Mutating a nanobody at its interface with SdhE

The target is the FAD assembly factor SdhE from Gammaproteobacteria, with the sequence: MSSSESKEDRKRRLTWQCRRGIKEIEVLIVPFFEKHFDSLSLDEQNNFEEFLKEQDADIFEWFTMRVKPTDPLMAAMVDVILSRMAPGL

The starting nanobody, numbered sequentially along its chain, is: QVQLVETGGGLVQPGGSLKLSCAASGSISSFATVGWYRQAPGKQRELVATMFPRIGIISEDSVKGRFTISRDNAKNTVYLQMNSLKPEDTAVYYCNAHSGGSGIQEYWGQGTQVTVSS

Predicted starting complex, target first:
């Protein structure tokens, strides 16, 4: 049985989805994906994919800690990203 | 209307240092991010370093260990200390800030030229 998307195709699509209109969030997201995505559990990988569907403005407010995500899964993903990419938190 | 004004650019020899300043017309603690970009001739503008006032500093890999971003809230000023300068650091350096709150507004300074040449 064939999958609708290979691992290679998924990584290509997610690479594109990591590009953002606000550079300040992109510089956290792109290196996080490149360095850490493969080491995430499958559940965390799926959560990261859902995170990328959020709007740039919401992600910006979350990364700058001006607004806390109301969805616990988004809050957890933000925490994972910031802990890996913003040393000194 | 927020204004950002850069100073401190100039000509310096390789291995030298410069300190750039960015004075803001409003309180810099009200910005969600403040930072520095640079643009060399014929190249795209690139982020050099950004400060997330509540969480920390993100710097581009090519300047890590050489450039340090800092701020003085009392003077509403952001700094970029540039050490061990290389010819590839030659560029116009721009101060940049994003506001917080409803709607994200982006502000840019006019730029200051840094030239690293022997």
């Amino acid at each position: 049985m064939s999958s609708s998307e290979s691992k290679e195709d998924r990584k290509r699509r997610l690479t594109w989805q990591c590009r953002r209109g606000i550079k300040e969030i992109e510089v956290l997201i792109v290196p996080f994906f490149e360095k850490h995505f493969d080491s995430l559990s499958l559940d965390e990988q799926n959560n990261f994919e859902e995170f990328l569907k959020e709007q740039d403005a919401d992600i910006f407010e979350w990364f700058t800690m001006r607004v806390k995500p109301t969805d616990p899964l988004m809050a957890a993903m933000v925490d994972v990203i910031l802990s890996r990419m913003a040393p000194g938190l | 209307q927020v204004q950002l004004v850069e100073t401190g650019g100039g000509l310096v020899q390789p291995g030298g240092s410069l300190k750039l300043s960015c004075a803001a017309s409003g309180s810099i603690s009200s910005f969600a991010t403040v930072g520095w970009y640079r643009q060399a001739p014929g190249k795209q503008r690139e982020l050099v370093a950004t400060m997330f006032p509540r969480i920390g500093i993100i710097s581009e890999d090519s300047v890590k260990g050489r450039f340090t971003i800092s701020r003085d809230n009392a003077k509403n000023t952001v700094y970029l200390q540039m050490n061990s300068l290389k010819p590839e650091d030659t560029a116009v350096y721009y101060c940049n800030a994003h506001s917080g709150g409803s709607g994200i507004q982006e502000y840019w300074g006019q730029g200051t030229q840094v030239t690293v040449s022997s």

All structures and binding effects here are model predictions, and experiments might show something different.

The first step makes two mutations, T33K in CDR1 and F52Y in CDR2. Both original residues lie against target Glu24, with Thr33 also touching the target's Phe60 and Phe52 its Leu28 and Thr64. Bearing these substitutions, the binder is predicted to bind much less strongly, and the starting design remains the parent sequence. No reliable bound structure emerges. A long lysine or an added hydroxyl may crowd this region, but their effects cannot be separated.

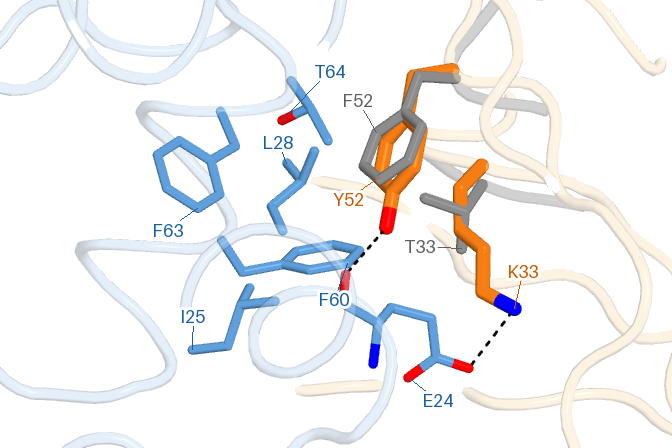
F52Y and T33K near target Glu24, Leu28, Phe60 and Thr64, with old side chains in gray, new ones in orange and target residues in blue. Dashes in these pictures mark polar contacts in a single prediction; the text goes by what most predictions agree on, which may be fewer bonds.

The next step combines R54S and I55L in CDR2. Arg54 only grazes target Met65, while Ile55 rests on target Leu82 and Leu89. For predicted binding, the pair is detrimental, and it is dropped. Ser54 touches Met65 and hydrogen-bonds to the backbone of target Phe63, and Leu55 adds target Leu28 and Ala86 to the old contacts. These gains do not explain the decline, although framework Leu47 does lose target Lys23.

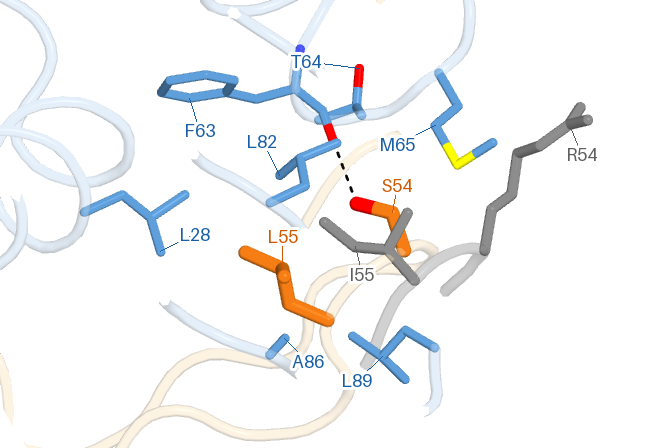
I55L and R54S beside target Leu28, Phe63, Met65, Leu82 and Leu89.

In CDR3, H98K is tried with G100A. His98 lies against target Glu24 and Phe60, and Gly100 hardly reaches target Glu61 and Arg66. Carrying both mutations, the binder forms a stronger predicted interaction than the parent does, and it becomes the new parent sequence. Lys98 keeps the histidine's contacts and adds a salt bridge to Glu24, while the methyl group of Ala100 meets Phe60 and Glu61. Lysine plausibly suits this site because its hydrocarbon stem can lie along a ring while its charged tip pairs with a carboxylate. Either mutation could contribute, however.

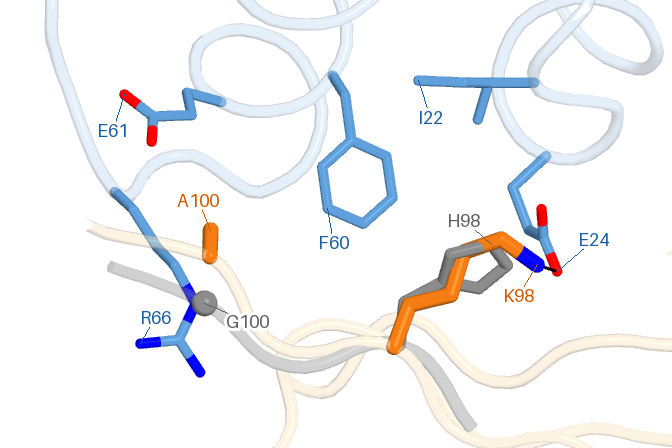
H98K and G100A with target Glu24, Phe60, Glu61 and Arg66.

K98Y alone then replaces the lysine that touches target Phe60 and pairs with target Glu24. This CDR3 mutation weakens predicted binding, so Lys98 stays. Tyr98 still contacts both residues, reaches target Ile22 and hydrogen-bonds to the backbone of target Lys23. The salt bridge is gone, though, and binder Leu47 loses Lys23 and Glu24. The charge pair appears to be worth more than the ring's extra contacts.

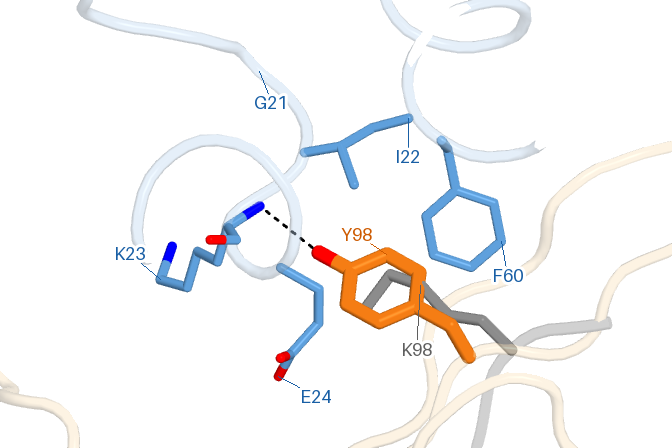
K98Y among target Ile22, Lys23, Glu24 and Phe60.

Another step places valine at two positions, through I55V and K98V. In the parent, Ile55 touches target Met65, Leu82 and Leu89, and Lys98 makes the salt bridge to target Glu24. With these substitutions, the binder is expected to bind far less strongly, and neither is kept. Val55 contacts Leu82 and Met85 of the target but loses Met65 and Leu89. Val98 touches Glu24 and Phe60 but offers no charge. Shorter reach and the missing charge may both matter, and a new salt bridge from binder Arg54 to target Asp79 does not compensate.

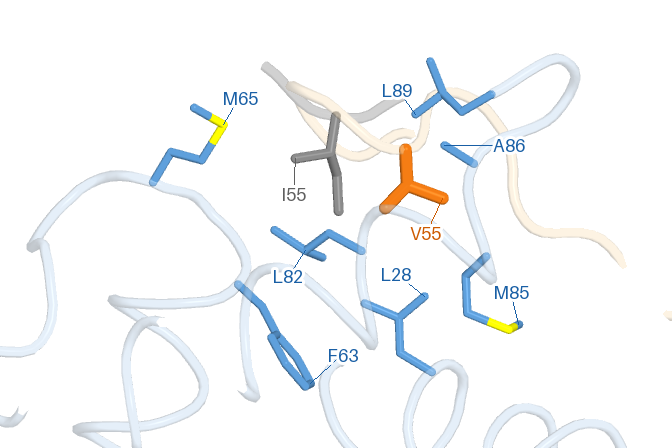
I55V near target Met65, Leu82, Met85 and Leu89.

A32P in CDR1 is next paired with I58R in CDR2. Ala32 sits against target Phe60, Thr64 and Arg66, and Ile58 against the helical target residues Val27 and Leu28. For predicted binding, this combination is severely detrimental, and the parent is unchanged. The variant has no dependable placement on the target. Proline could distort CDR1, or arginine could bring an unpaired charge onto a nonpolar patch.

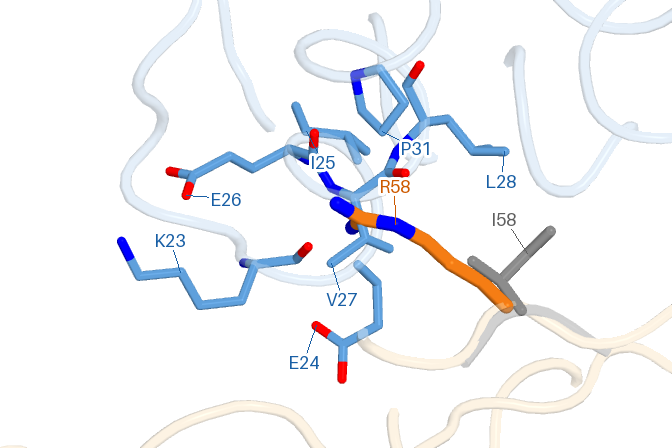
I58R, with the variant superimposed on the parent complex, near target Glu24, Val27 and Leu28.

The following step combines I58V with K98N. Ile58 covers target Val27 and Leu28, while Lys98 engages target Glu24 and Phe60. Carrying this pair, the binder forms a much weaker modelled interaction than the parent, which is retained. Val58 keeps both of its neighbours, and Asn98 touches Phe60 but trades the salt bridge for a neutral hydrogen bond to Glu24. Binder Leu47 again loses target Lys23 and Glu24. The result fits a preference for positive charge at position 98, although the smaller valine may share responsibility.

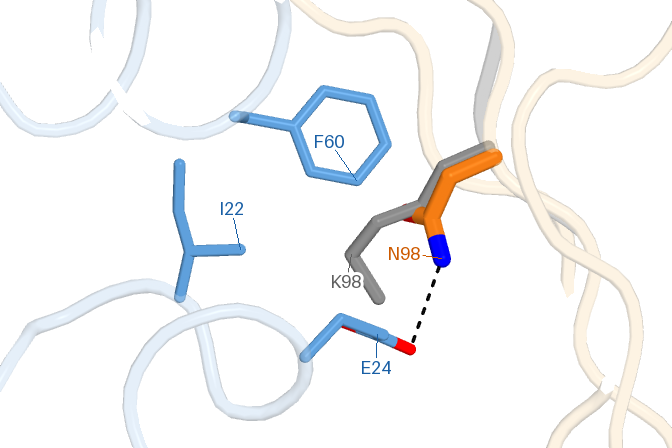
K98N beside target Ile22, Glu24 and Phe60.

T33I and R54K are then made together. Thr33 contacts target Glu24 and Phe60, and Arg54 now lies on target Met65 and hydrogen-bonds to its backbone. These CDR1 and CDR2 mutations leave predicted binding about as it is, and they are not carried forward. Ile33 adds target Thr64, while Lys54 keeps Met65 without the hydrogen bond. Nearby, binder Phe31 gains contacts and Ala32 loses some. Both replacements resemble the originals in shape or charge, which may be why the pair is tolerated.

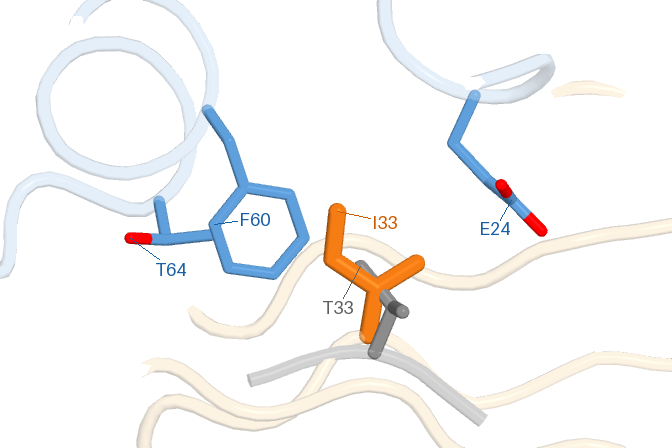
T33I next to target Glu24, Phe60 and Thr64.

The single mutation F52N removes the CDR2 ring that spans target Glu24, Leu28 and Thr64. Bearing it, the binder is predicted to bind much less strongly, and Phe52 is retained. Asn52 touches Thr64 and hydrogen-bonds to its backbone but reaches neither Glu24 nor Leu28. A small polar side chain probably cannot replace the surface that the ring buries. Since the earlier variant containing Tyr52 also fared poorly, an aromatic ring may not be sufficient in itself.

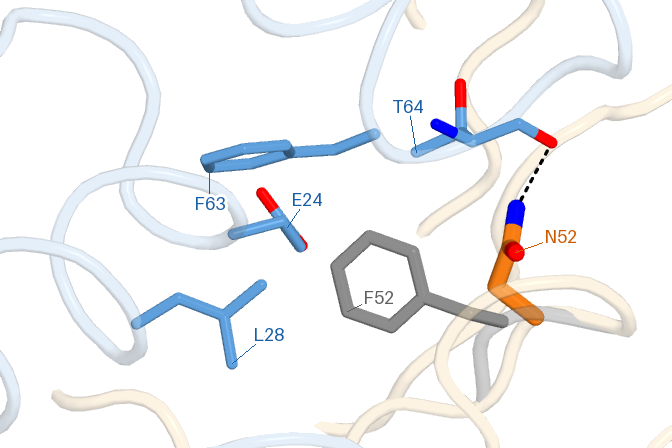
F52N with target Glu24, Leu28, Phe63 and Thr64.

K98Y returns in the next step, accompanied by A100G. The parent's Lys98 pairs with target Glu24, and its Ala100 touches target Phe60 and Glu61. For computed binding, the two mutations are detrimental and are set aside. Tyr98 makes the same contacts as before, again without a salt bridge, and Gly100 only skims the target. The decline resembles that from K98Y alone, suggesting that the lysine matters more than the alanine's methyl group.

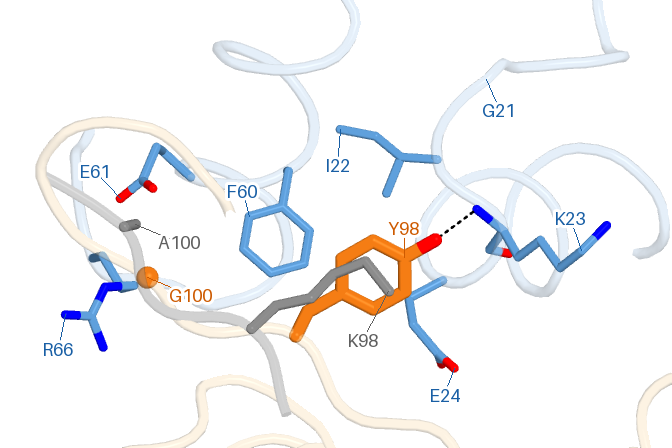
K98Y and A100G near target Ile22, Lys23, Glu24, Phe60 and Glu61.

I55Y changes only the CDR2 isoleucine that contacts target Met65, Leu82 and Leu89. Carrying this mutation, the binder forms a stronger predicted interaction than the parent and takes its place. Tyr55 keeps Leu82 and shifts toward target Phe63 and Thr64, while binder Ile58 loses target Val27 and Leu28. A broad ring with a polar tip may fill this mostly nonpolar site better than the branched side chains tried so far.

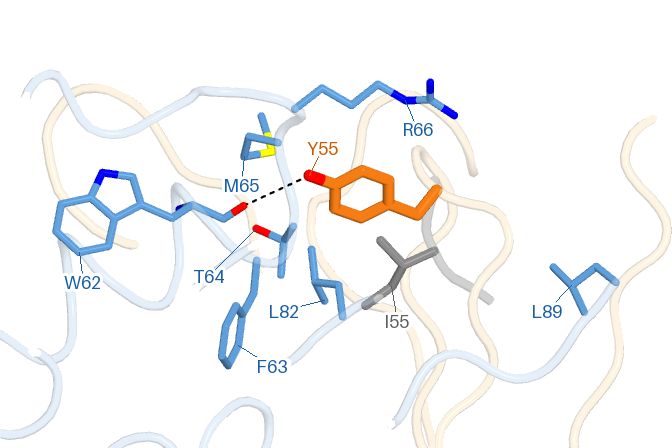
I55Y among target Phe63, Thr64, Met65, Leu82 and Leu89.

The next mutations are I57L and Q105P. Binder Ile57 touches target Ala86, whereas Gln105 makes no lasting contact with the target. Together, these CDR2 and CDR3 changes greatly strengthen predicted binding, and both enter the parent sequence. Leu57 now lies on target Leu28, and Pro105 likewise has no persistent partner. Elsewhere in the binder, Phe52 gains target Phe60, Pro53 gains target Arg66, and Ser29 forms a backbone hydrogen bond with Arg66. Leucine may seat CDR2 better and proline may stiffen CDR3, but the gain cannot be assigned to either alone.

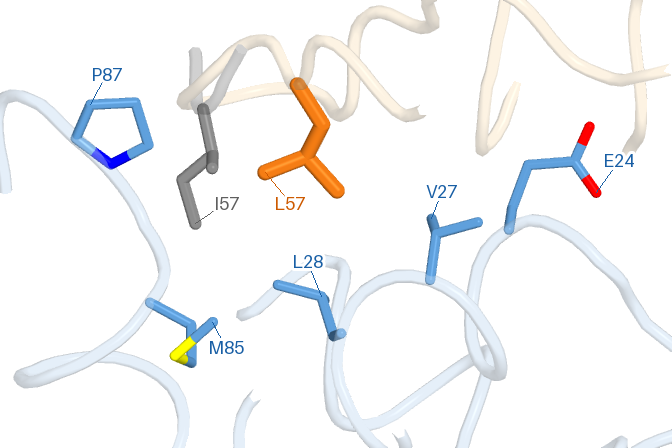
I57L, with the previous binder superimposed on the new complex, near target Val27, Leu28, Met85 and Pro87.

P53F and Y55R then alter CDR2 together. Pro53 rests on target Thr64 and Arg66. In the current parent, Tyr55 is surrounded by target Leu28, Met65, Leu82, Ala86 and Leu89, and it hydrogen-bonds to the backbone of target Phe63. Bearing both substitutions, the binder is expected to bind far less strongly, and they are discarded. No trustworthy complex is obtained. Arginine would put a charge among nonpolar side chains, and losing the proline could change the shape of the loop.

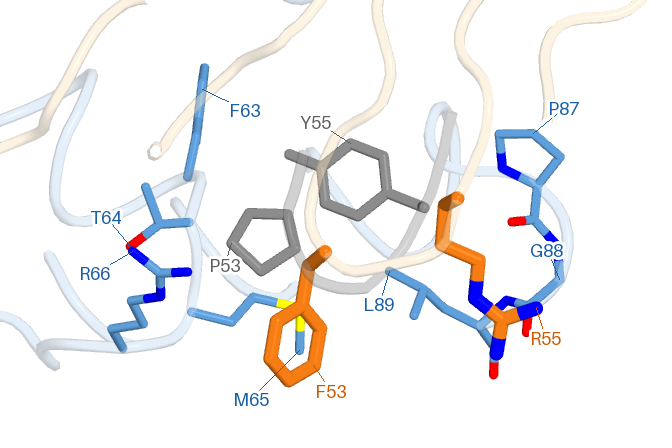
Y55R and P53F, with the variant superimposed on the parent complex, near target Phe63, Thr64, Met65, Arg66 and Leu89.

P53N by itself replaces the proline that meets target Thr64 and Arg66. For predicted binding, it is highly detrimental, so Pro53 remains. Asn53 only brushes Thr64 and loses Arg66. The proline ring probably supplies a compact contact surface while also restraining the backbone between Phe52 and Tyr55 of the binder.

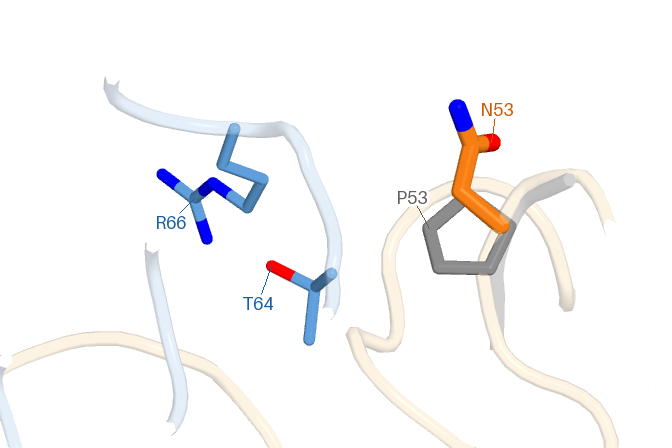
P53N beside target Thr64 and Arg66.

At the neighbouring position, R54Q replaces an arginine that leans on target Met65. Carrying this mutation, the binder forms a predicted interaction that roughly matches that of the parent, and the parent is kept. Gln54 makes the same contact. Arginine, lysine and glutamine can all lay methylene groups against methionine, so the charge here seems dispensable.

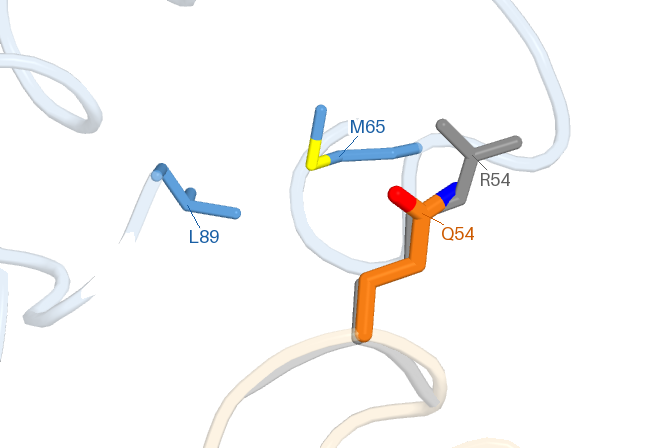
R54Q near target Met65 and Leu89.

A further step joins P53A with Y55F. Pro53 contacts target Thr64 and Arg66, and Tyr55 occupies the nonpolar site around target Leu82 while bonding to the backbone of target Phe63. These CDR2 mutations sharply weaken predicted binding and are not adopted. Ala53 scarcely reaches Thr64. Phe55 keeps most of the tyrosine's neighbours but loses Met65 and, lacking a hydroxyl, the hydrogen bond. Because replacing Pro53 alone had a similarly large predicted cost, the value of that hydroxyl remains uncertain.

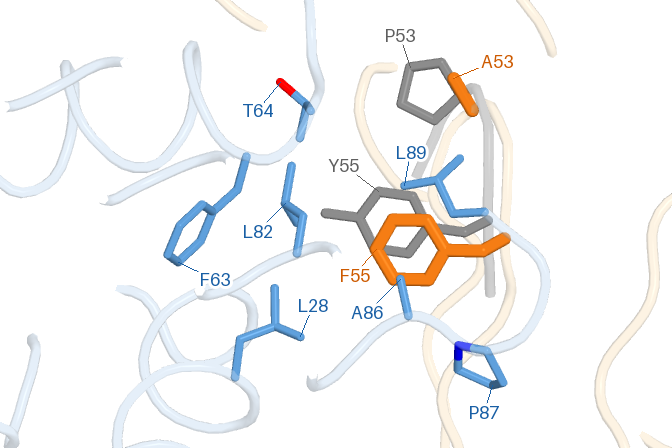
Y55F and P53A with target Leu28, Phe63, Thr64, Leu82 and Leu89.

The best design overall therefore carries I55Y, I57L, H98K, G100A and Q105P. Its interface is modelled with confidence, and it is predicted to bind much more strongly than the starting nanobody. Its sequence is: QVQLVETGGGLVQPGGSLKLSCAASGSISSFATVGWYRQAPGKQRELVATMFPRYGLISEDSVKGRFTISRDNAKNTVYLQMNSLKPEDTAVYYCNAKSAGSGIPEYWGQGTQVTVSS

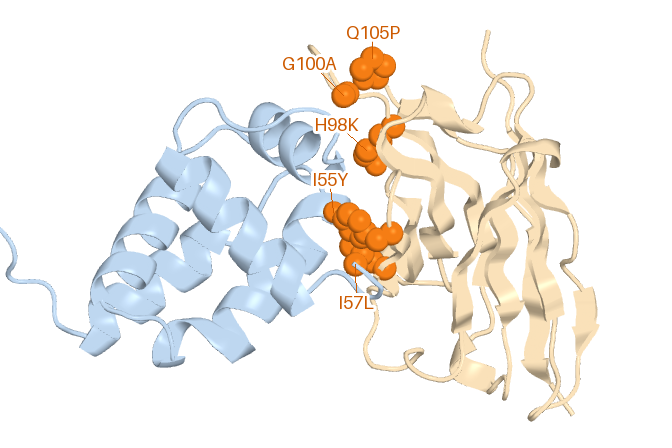
The final complex, with the target in pale blue, the binder in pale orange and side chains that differ from the start as orange spheres.

Against SdhE, the predictions favor a binder that surrounds the helical target residues Glu24 and Phe60. Lysine at binder position 98 touches both and supplies a complementary charge, and Phe52 covers them with a nonpolar ring. Thr33 also contacts both, Tyr37 hydrogen-bonds to Glu24, and Ile104 lies against Phe60. In CDR2, the predictions favor proline at position 53 against target Thr64 and Arg66, and tyrosine at position 55 in the hydrophobic site around target Leu82. Leu57 on target Leu28 and Pro105 are supported only as a pair, and Ala100 has no clear benefit of its own. Position 54 accepts several long side chains against target Met65.

The predictions argue most directly against removing the charge at position 98, shrinking Phe52 to a polar residue or replacing Pro53. Arginine at position 55 or 58, proline at 32, lysine at 33 and tyrosine at 52 also warrant caution, although each was tried only alongside another mutation. A new hydrogen bond is seldom predicted to make up for a lost salt bridge or a lost ring.